# Side-chain replacements in a minibinder against an archaeal PAC2 family protein

The target was a PAC2 family protein from Archaea.

Target sequence: MWQKLEVHHAGALKKPALLVSLSTSIPQYRALYSQARELASYMMKKMKFVPLASLYSSALSPEVAVREDGTVSLVVNQFHLHRGKRDIVLFGGDSSPLDDQYEFSDAVLTYARRLGVGEVYSIGARWTEAPLSPDQTPAVLGFATDLVGVNELKSHGVELIKDEPAPFFASMVVGLAKGYAMRGYKVSVNHGEPLPHPRSVARMLEVLSKMVGFEIDLDELQAPRGPSPMKPPDEGSIYH

Starting binder sequence: MVKAFEELLKISNETIVRRAVEFKVGDEAKLVENLKFKVLKQDEFQKILRIRFKFKGKPIELLVVLEGDGEVDVLKKKQ

Modelled complex:
């Protein structure tokens, strides 16, 4: 396992919380839609963040990005810091671990513990077959490391996910958090059809801003985000 | 989570998925309905669906990745 944490910012943090918002990674593909990416991008746009650290890992896609000027970079995920009433550490990127998810989660949580993080919020999205009209409010669902966290979720209108396995990094980082003396939360928006739902990011940020304790302007998210309808491709133009 | 995965299994036809999928081509956001997806991977914890089609003469390949309790990403193949 090869990993490198490159720290960009030093200084004490004030009651920091960690938000984990990575999109799924598959080699040779890029995220077109991911709740985690959309949410992190909007937060970065509307709140002031500074670079905090970069995490490189052999658990991530084995590829480089070649830029237009011919320079290269490794696949990397970023910690960003927002100073506020409570400091927020946002861990974002387009590369979830393909393998070694325990070791990758350990690197994330070990660093977060050194920063003084006491709470971890992992961002997710749930698929549902039931259609939602564009003006409906998507549900938010979740789970937590302990009953105090469960009660906190319920007090913010988050429905509980019960009696089911929750695999992969976005769930495992929550499950491991207790071993680092942290309370973990999984917070997932219910998508519905169409996918993505136009209110999903706004709904998630309404819940997260209250739970975590930050302010964010959501006005840009209130306008309907309706893509232009297009006819399905003819079956003859679809190939496998 | 398991229930969300079970609902995707109800679409049971591994080559046909009746879904609305939003994606971007260049600077445009598009809603594409009634697409047929090929199932590339399916187990208890993950399902990966693929569709290939042409849009404005260019080949497009998308994956819909569903994980465990309904983590859903739409990915586009790099050109």
């Amino acid at each position: 396992m090869w990993q490198k944490l490159e720290v960009h910012h030093a200084g004490a943090l004030k009651k920091p919380a960690l938000l984990v918002s990575l999109s799924t990674s598959i080699p040779q593909y890029r995220a077109l839609y991911s709740q985690a990416r959309e949410l992190a991008s909007y937060m970065m746009k509307k709140m002031k963040f500074v670079p905090l650290a970069s995490l490189y890992s052999s658990a991530l896609s084995p590829e480089v990005a070649v830029r237009e000027d011919g320079t290269v970079s490794l696949v990397v995920n970023q910690f960003h810091l927002h100073r506020g009433k409570r400091d927020i550490v946002l861990f974002g990127g387009d590369s979830s671990p393909l393998d070694d998810q325990y070791e990758f989660s350990d690197a994330v949580l070990t660093y977060a513990r050194r920063l003084g993080v006491g709470e971890v919020y992992s961002i997710g999205a749930r698929w549902t077959e039931a259609p939602l009209s564009p003006d409906q409010t998507p549900a938010v669902l979740g789970f937590a490391t302990d009953l105090v966290g469960v009660n906190e979720l319920k007090s913010h209108g988050v429905e509980l996910i019960k009696d089911e396995p929750a695999p992969f990094f976005a769930s495992m980082v929550v499950g491991l958090a207790k071993g680092y003396a942290m309370r973990g939360y999984k917070v997932s928006v219910n998508h519905g059809e169409p996918l993505p739902h136009p209110r999903s990011v706004a709904r998630m940020l309404e819940v997260l801003s209250k739970m975590v304790g930050f302010e964010i302007d959501l006005d840009e998210l209130q306008a309907p985000r309706g893509p232009s309808p297009m006819k399905p491709p003819d079956e003859g133009s679809i190939y496998h | 989570m398991v229930k969300a995965f079970e609902e995707l299994l109800k679409i049971s036809n591994e080559t046909i998925v009746r879904r609305a999928v939003e994606f971007k081509v260049g600077d445009e956001a598009k809603l594409v309905e009634n697409l047929k997806f090929k199932v590339l991977k399916q187990d208890e914890f993950q399902k990966i669906l693929r569709i290939r089609f042409k849009f404005k003469g260019k080949p497009i390949e998308l994956l819909v990745v569903l994980e465990g309790d309904g983590e859903v990403d739409v990915l586009k193949k790099k050109q």

All structures and binding changes described here were predicted by computation, and none was observed experimentally.

## The binder's helices and inner strands

The first candidate, L8F, was predicted to be a worse binder of the target than the starting design. L8, in the binder's first helix, had packed against target W127. The variant could not be placed with confidence, so it is only an inference that a larger, rigid ring fitted less well beside the tryptophan.

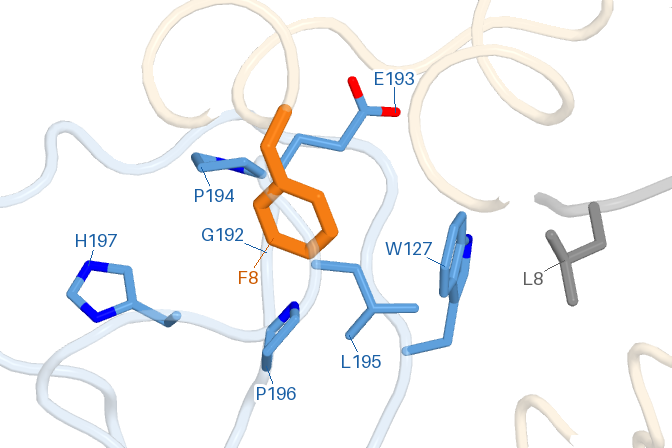
L8F overlaid on the earlier pose near target W127, P194 and L195, with the old side chain in gray, the new one in orange and target residues in blue. Throughout, dashed lines are the polar contacts of just the one model drawn; some don't hold up in repeat predictions, and the text doesn't count them.

With R18K in place, predicted binding stayed about level, and the starting design remained the current lead. R18, in the binder's second helix, had only grazed target E193. No reliable pose emerged for the variant, but keeping a positive charge at so marginal a contact plausibly changed little.

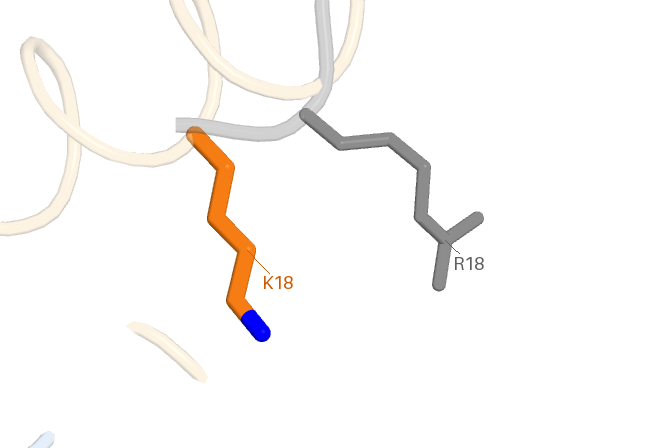
R18K overlaid on the earlier pose, with no target residue near enough to be drawn.

L66Y rendered the binder less potent in the predictions. L66, on the binder's third strand, had also rested against target W127. The tyrosine's placement was uncertain, although its bulk and polar hydroxyl may have suited this nonpolar contact less well than leucine.

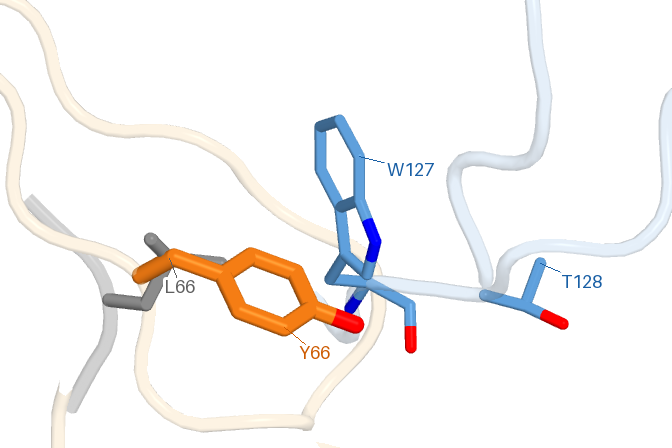
L66Y overlaid on the earlier pose beside target W127 and T128.

In terms of modelled binding, the F53H variant was impaired. F53, on the binder's second strand, had packed against P233 near the target's C-terminus. Aromatic rings often pair well with proline, and the smaller, more polar histidine may have been a poorer partner, though no dependable structure showed this.

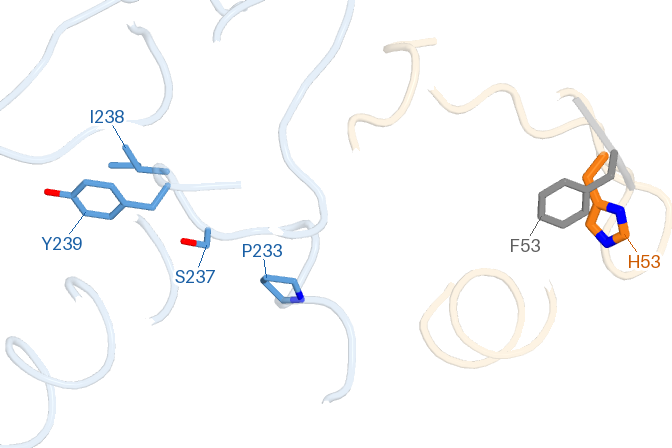
F53H with target P233, S237, I238 and Y239.

## The fourth strand beside target Y29

When K77I was introduced, the prediction was weaker binding. Binder K77 had lain against target Y29, and the variant's pose was unresolved. Lysine can stretch its flexible chain along an aromatic ring, an arrangement that the shorter, branched isoleucine perhaps could not reproduce.

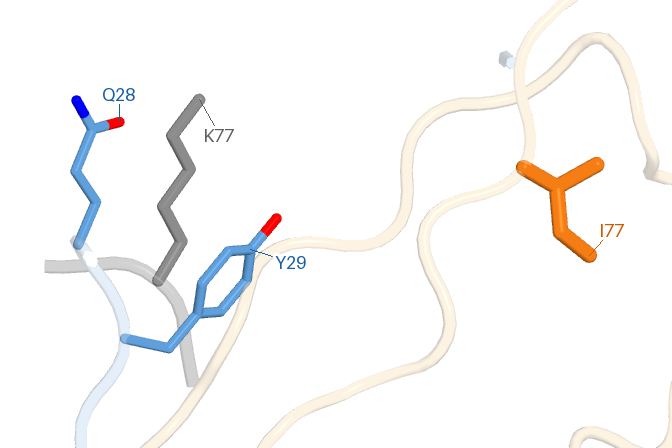
K77I overlaid on the earlier pose beside target Q28 and Y29.

Compared with the current lead, L75G was predicted to bind worse. Binder L75 had nestled against target I26, Y29, R30 and A31. Although the variant had no trustworthy pose, removing the side chain presumably gave up this packing, and glycine's flexibility may also have loosened the strand.

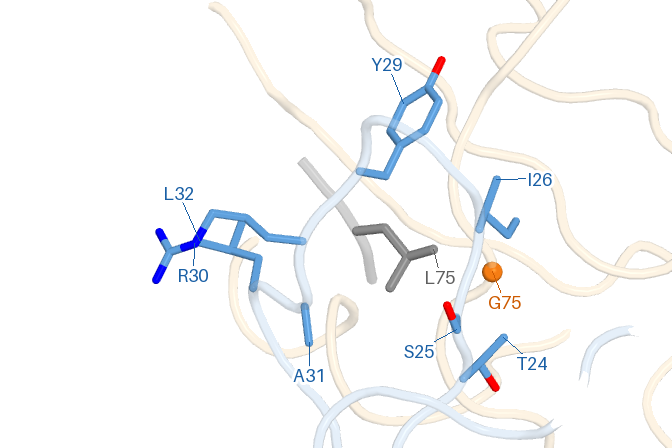
L75G overlaid on the earlier pose among target I26, Y29, R30 and A31.

## A binder loop and the N-terminus

Toward this target, the K30D variant was a poorer predicted binder than the current lead. K30, in a binder loop, had packed against target M230. Aspartate reversed the charge and offered less hydrocarbon to the methionine, but without a settled pose neither change could be singled out as the cause.

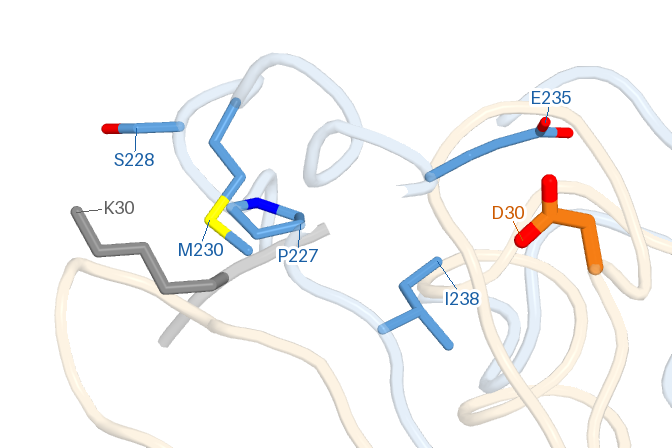
K30D overlaid on the earlier pose near target P227, M230 and E235.

With M1R in place, computed binding fell. The binder's first residue had made no lasting contact with the target, and the arginine variant could not be positioned reliably. The contacts did not explain the loss.

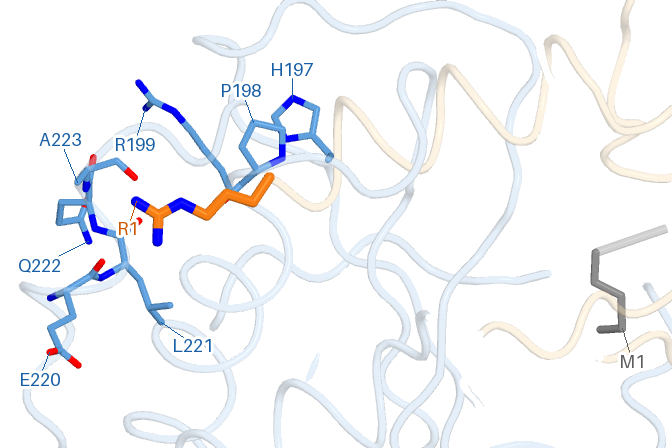
M1R overlaid on the earlier pose near target H197, R199 and E220.

M1Y, at the same position, made the binder less potent in the model. Its pose was also uncertain. A charged and an aromatic replacement had thus both fared worse than methionine, for no evident structural reason.

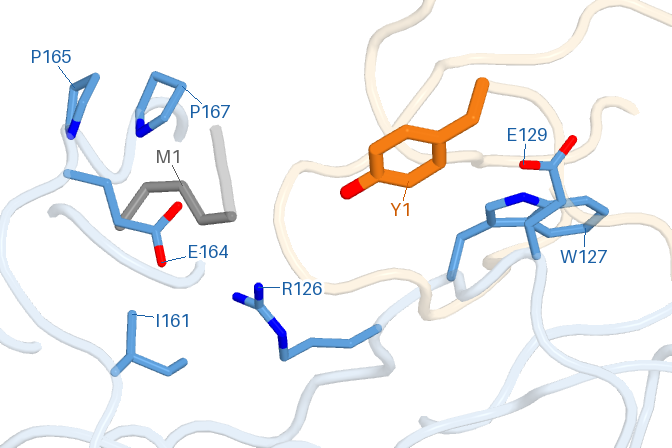
M1Y overlaid on the earlier pose near target R126, W127, E164 and P165.

## The fourth strand and its surroundings

As for expected binding, the G70M variant was impaired, leaving the starting design as the current lead. G70, at the beginning of the binder's fourth strand, had formed backbone hydrogen bonds with target R126 and W127. No clear pose was obtained with methionine. Glycine allows close approach and unusual backbone angles, and adding a side chain may have disturbed either.

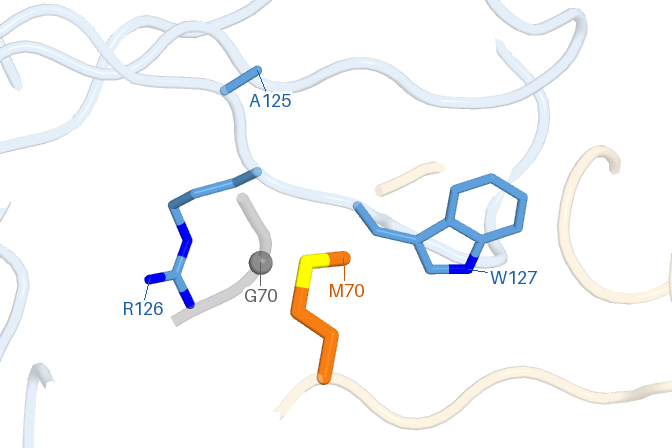
G70M overlaid on the earlier pose beside target A125, R126 and W127.

When F45W/K76E was introduced, the prediction was a large improvement in binding, and this candidate became the current lead. In a binder loop, F45 had packed against target P165, P167 and F168, and W45 retained P167 and F168. On the fourth strand, E76 kept the backbone hydrogen bond that K76 had made with target R30 and added packing against target L32. The pose also shifted: binder R19 exchanged packing on target E193 for P194, and binder E71 lost its contact with target G124.

Glutamate probably suited the positively charged R30 better than lysine had, while tryptophan offered a broader face to the proline and phenylalanine rings. Neither replacement was tried alone, so the gain could not be assigned to either.

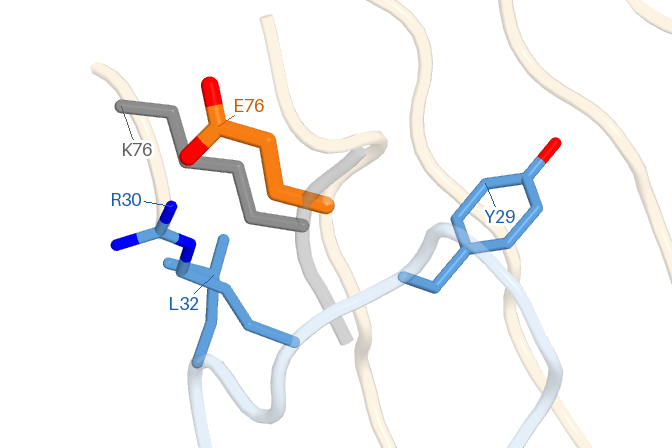
K76E with target Y29, R30 and L32.

Relative to the new lead, E22L/V74K was predicted to bind far worse and was not kept. E22, in the binder's second helix, had no consistent target contact in that lead. Binder V74 had formed backbone hydrogen bonds with target L32 and Y33 and packed against L32. The variant gave no credible pose. A charge forced into the nonpolar site at position 74 was a likely cause, although E22L could have contributed.

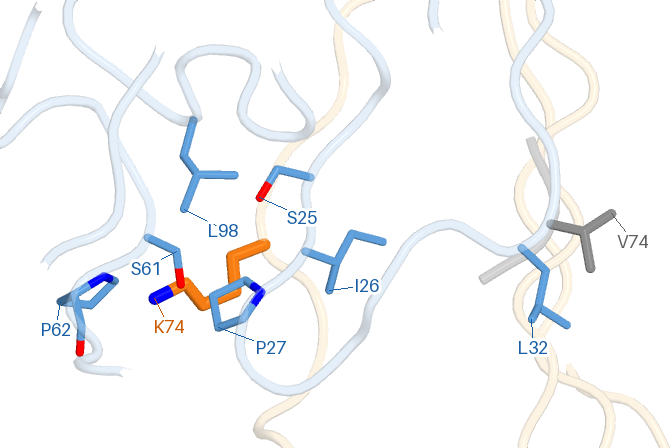
V74K overlaid on the earlier pose near target I26, P27 and L32.

For this target, the V72I variant was modelled as about as good a binder as the current lead, and it was not carried forward. On the binder's fourth strand, V72 had touched target W127, whereas I72 touched P194. Binder E71 also regained its packing on target G124. The extra carbon appeared to trade one nonpolar contact for another of similar worth.

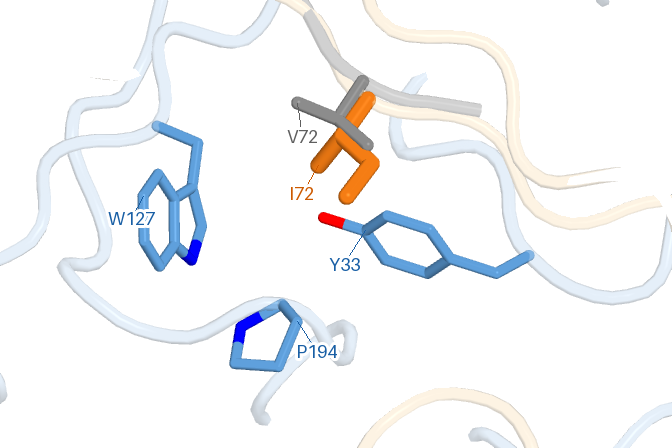
V72I with target Y33, W127 and P194.

With D73T in place, predicted binding rose, and the replacement joined F45W/K76E in the current lead. Binder D73 had hydrogen-bonded to target T24 and packed against it. T73 did both and also packed against target S34. Elsewhere, binder E67 gained contact with T24, while binder R19 lost contact with target P194. Threonine may have helped because it kept the hydrogen bond without bringing a charge into the interface, and because its branched side chain favors a strand conformation.

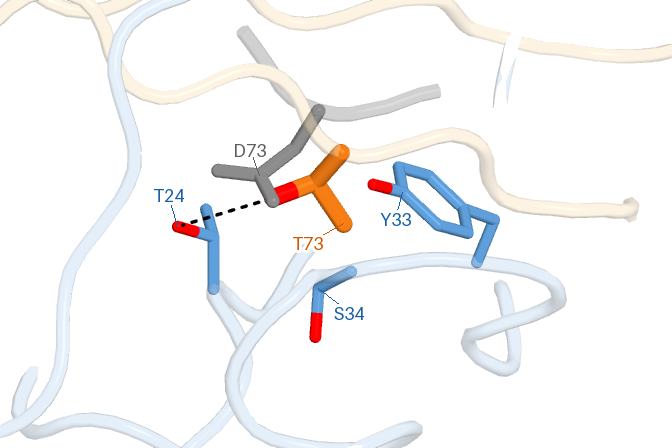
D73T with target T24, Y33 and S34.

## The patch around target L32 and Y33

F23L left the binder neither clearly more nor less potent in the predictions, and F23 was retained. In the binder's second helix, F23 had packed against target L32, Y33 and P196. L23 kept L32 and Y33 but reached L195 instead of P196. Binder R19 and K24 gained packing on target P194 and L32, respectively, while binder L75 lost target I26. Either hydrophobic side chain seemed able to cover this patch.

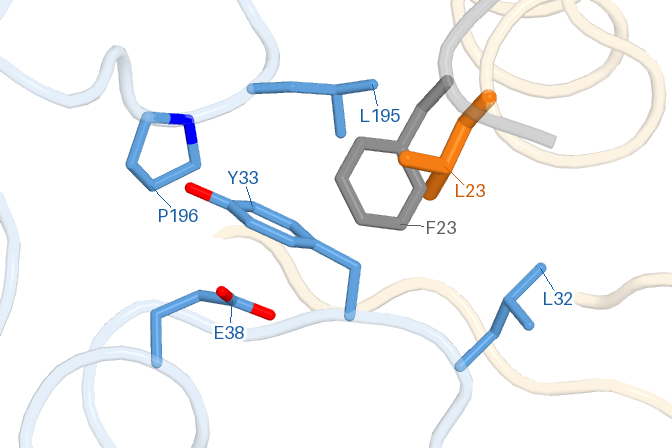
F23L with target L32, Y33, L195 and P196.

In computed binding, the V74I variant was improved, and it became the current lead. Like the valine before it, binder I74 formed backbone hydrogen bonds with target L32 and Y33 and packed against Y33. Binder W45 recovered a contact with target F168 that had lapsed in the preceding lead, and binder V2 lost contact with target E164. The unchanged partners at position 74 did not explain the gain, though isoleucine may have filled the same space more completely.

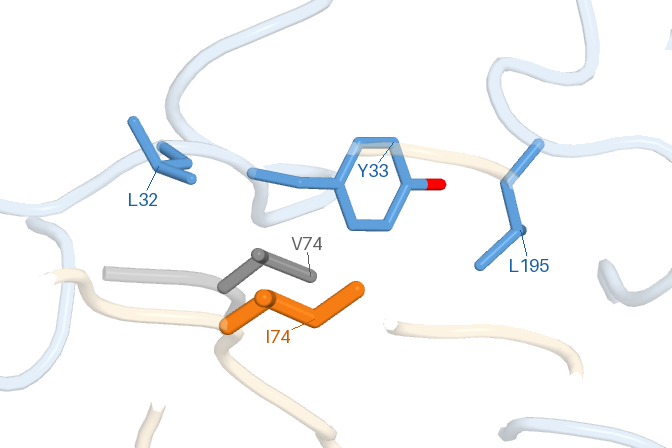
V74I with target L32, Y33 and L195.

When L63R/I74E was introduced, the predicted result was a large loss of binding, and neither replacement was kept. On the binder's third strand, R63 preserved the packing of L63 against target I26 and Y29 and added a hydrogen bond to Y29. Binder E74 kept the backbone hydrogen bonds but packed against target L32 instead of Y33. Target E193 lost its salt bridge with binder R18 and its packing with binder R19, and binder T73 no longer touched target S34.

The cost of partly burying a charge at position 74 would fit both this candidate and E22L/V74K. Each carried a second replacement, however, so that explanation remained an inference.

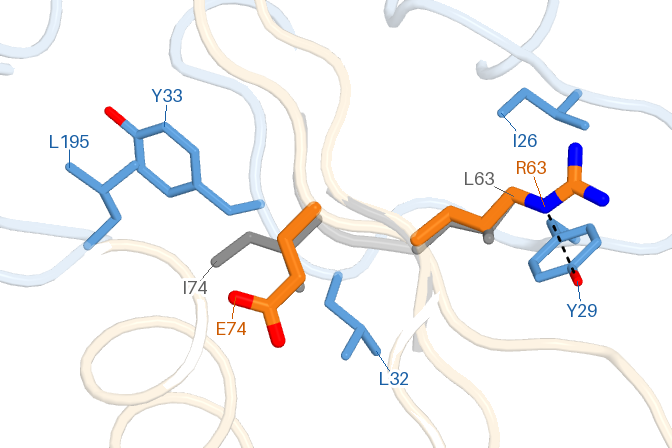
L63R/I74E with target I26, Y29, L32, Y33 and L195.

## The interface as a whole

The best design carried F45W/D73T/V74I/K76E and was predicted to bind far better than the starting design.

Final binder sequence: MVKAFEELLKISNETIVRRAVEFKVGDEAKLVENLKFKVLKQDEWQKILRIRFKFKGKPIELLVVLEGDGEVTILEKKQ

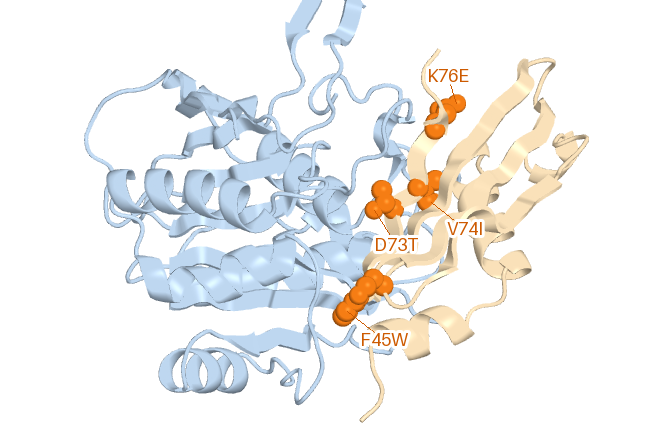
The final complex, with the target in pale blue, the binder in pale orange and the side chains that differ from the start as orange spheres.

The predictions favored a binder whose fourth strand paired with the target backbone. Binder G70 and E71 bonded to target W127 and A125, binder I74 to target L32 and Y33, and binder E76 to target R30. Just beyond the strand, binder K78 continued the pairing with target Q28 and formed a salt bridge with target E63.

Along that strand, the preferred residues were glycine at 70, valine or isoleucine at 72, a neutral hydrogen-bonding threonine at 73, isoleucine at 74, leucine at 75 and lysine at 77. Glutamate at 76, which formed a salt bridge with target R30 in the final model, was favored jointly with tryptophan at 45, which covered target P165, P167 and F168. Elsewhere in the binder, position 23 accepted either phenylalanine or leucine, and leucine suited positions 8 and 66.

The predictions argued against the aromatic replacements tried near target W127, against bulk at binder position 70 and against removing the side chain at 75. Replacements at binder positions 1, 30 and 53 were also unfavorable in the starting design, although none of these residues belonged to the final interface. The largest predicted losses came from paired replacements that put a charge of either sign at position 74, making a branched hydrophobic side chain the best-supported choice opposite target L32 and Y33.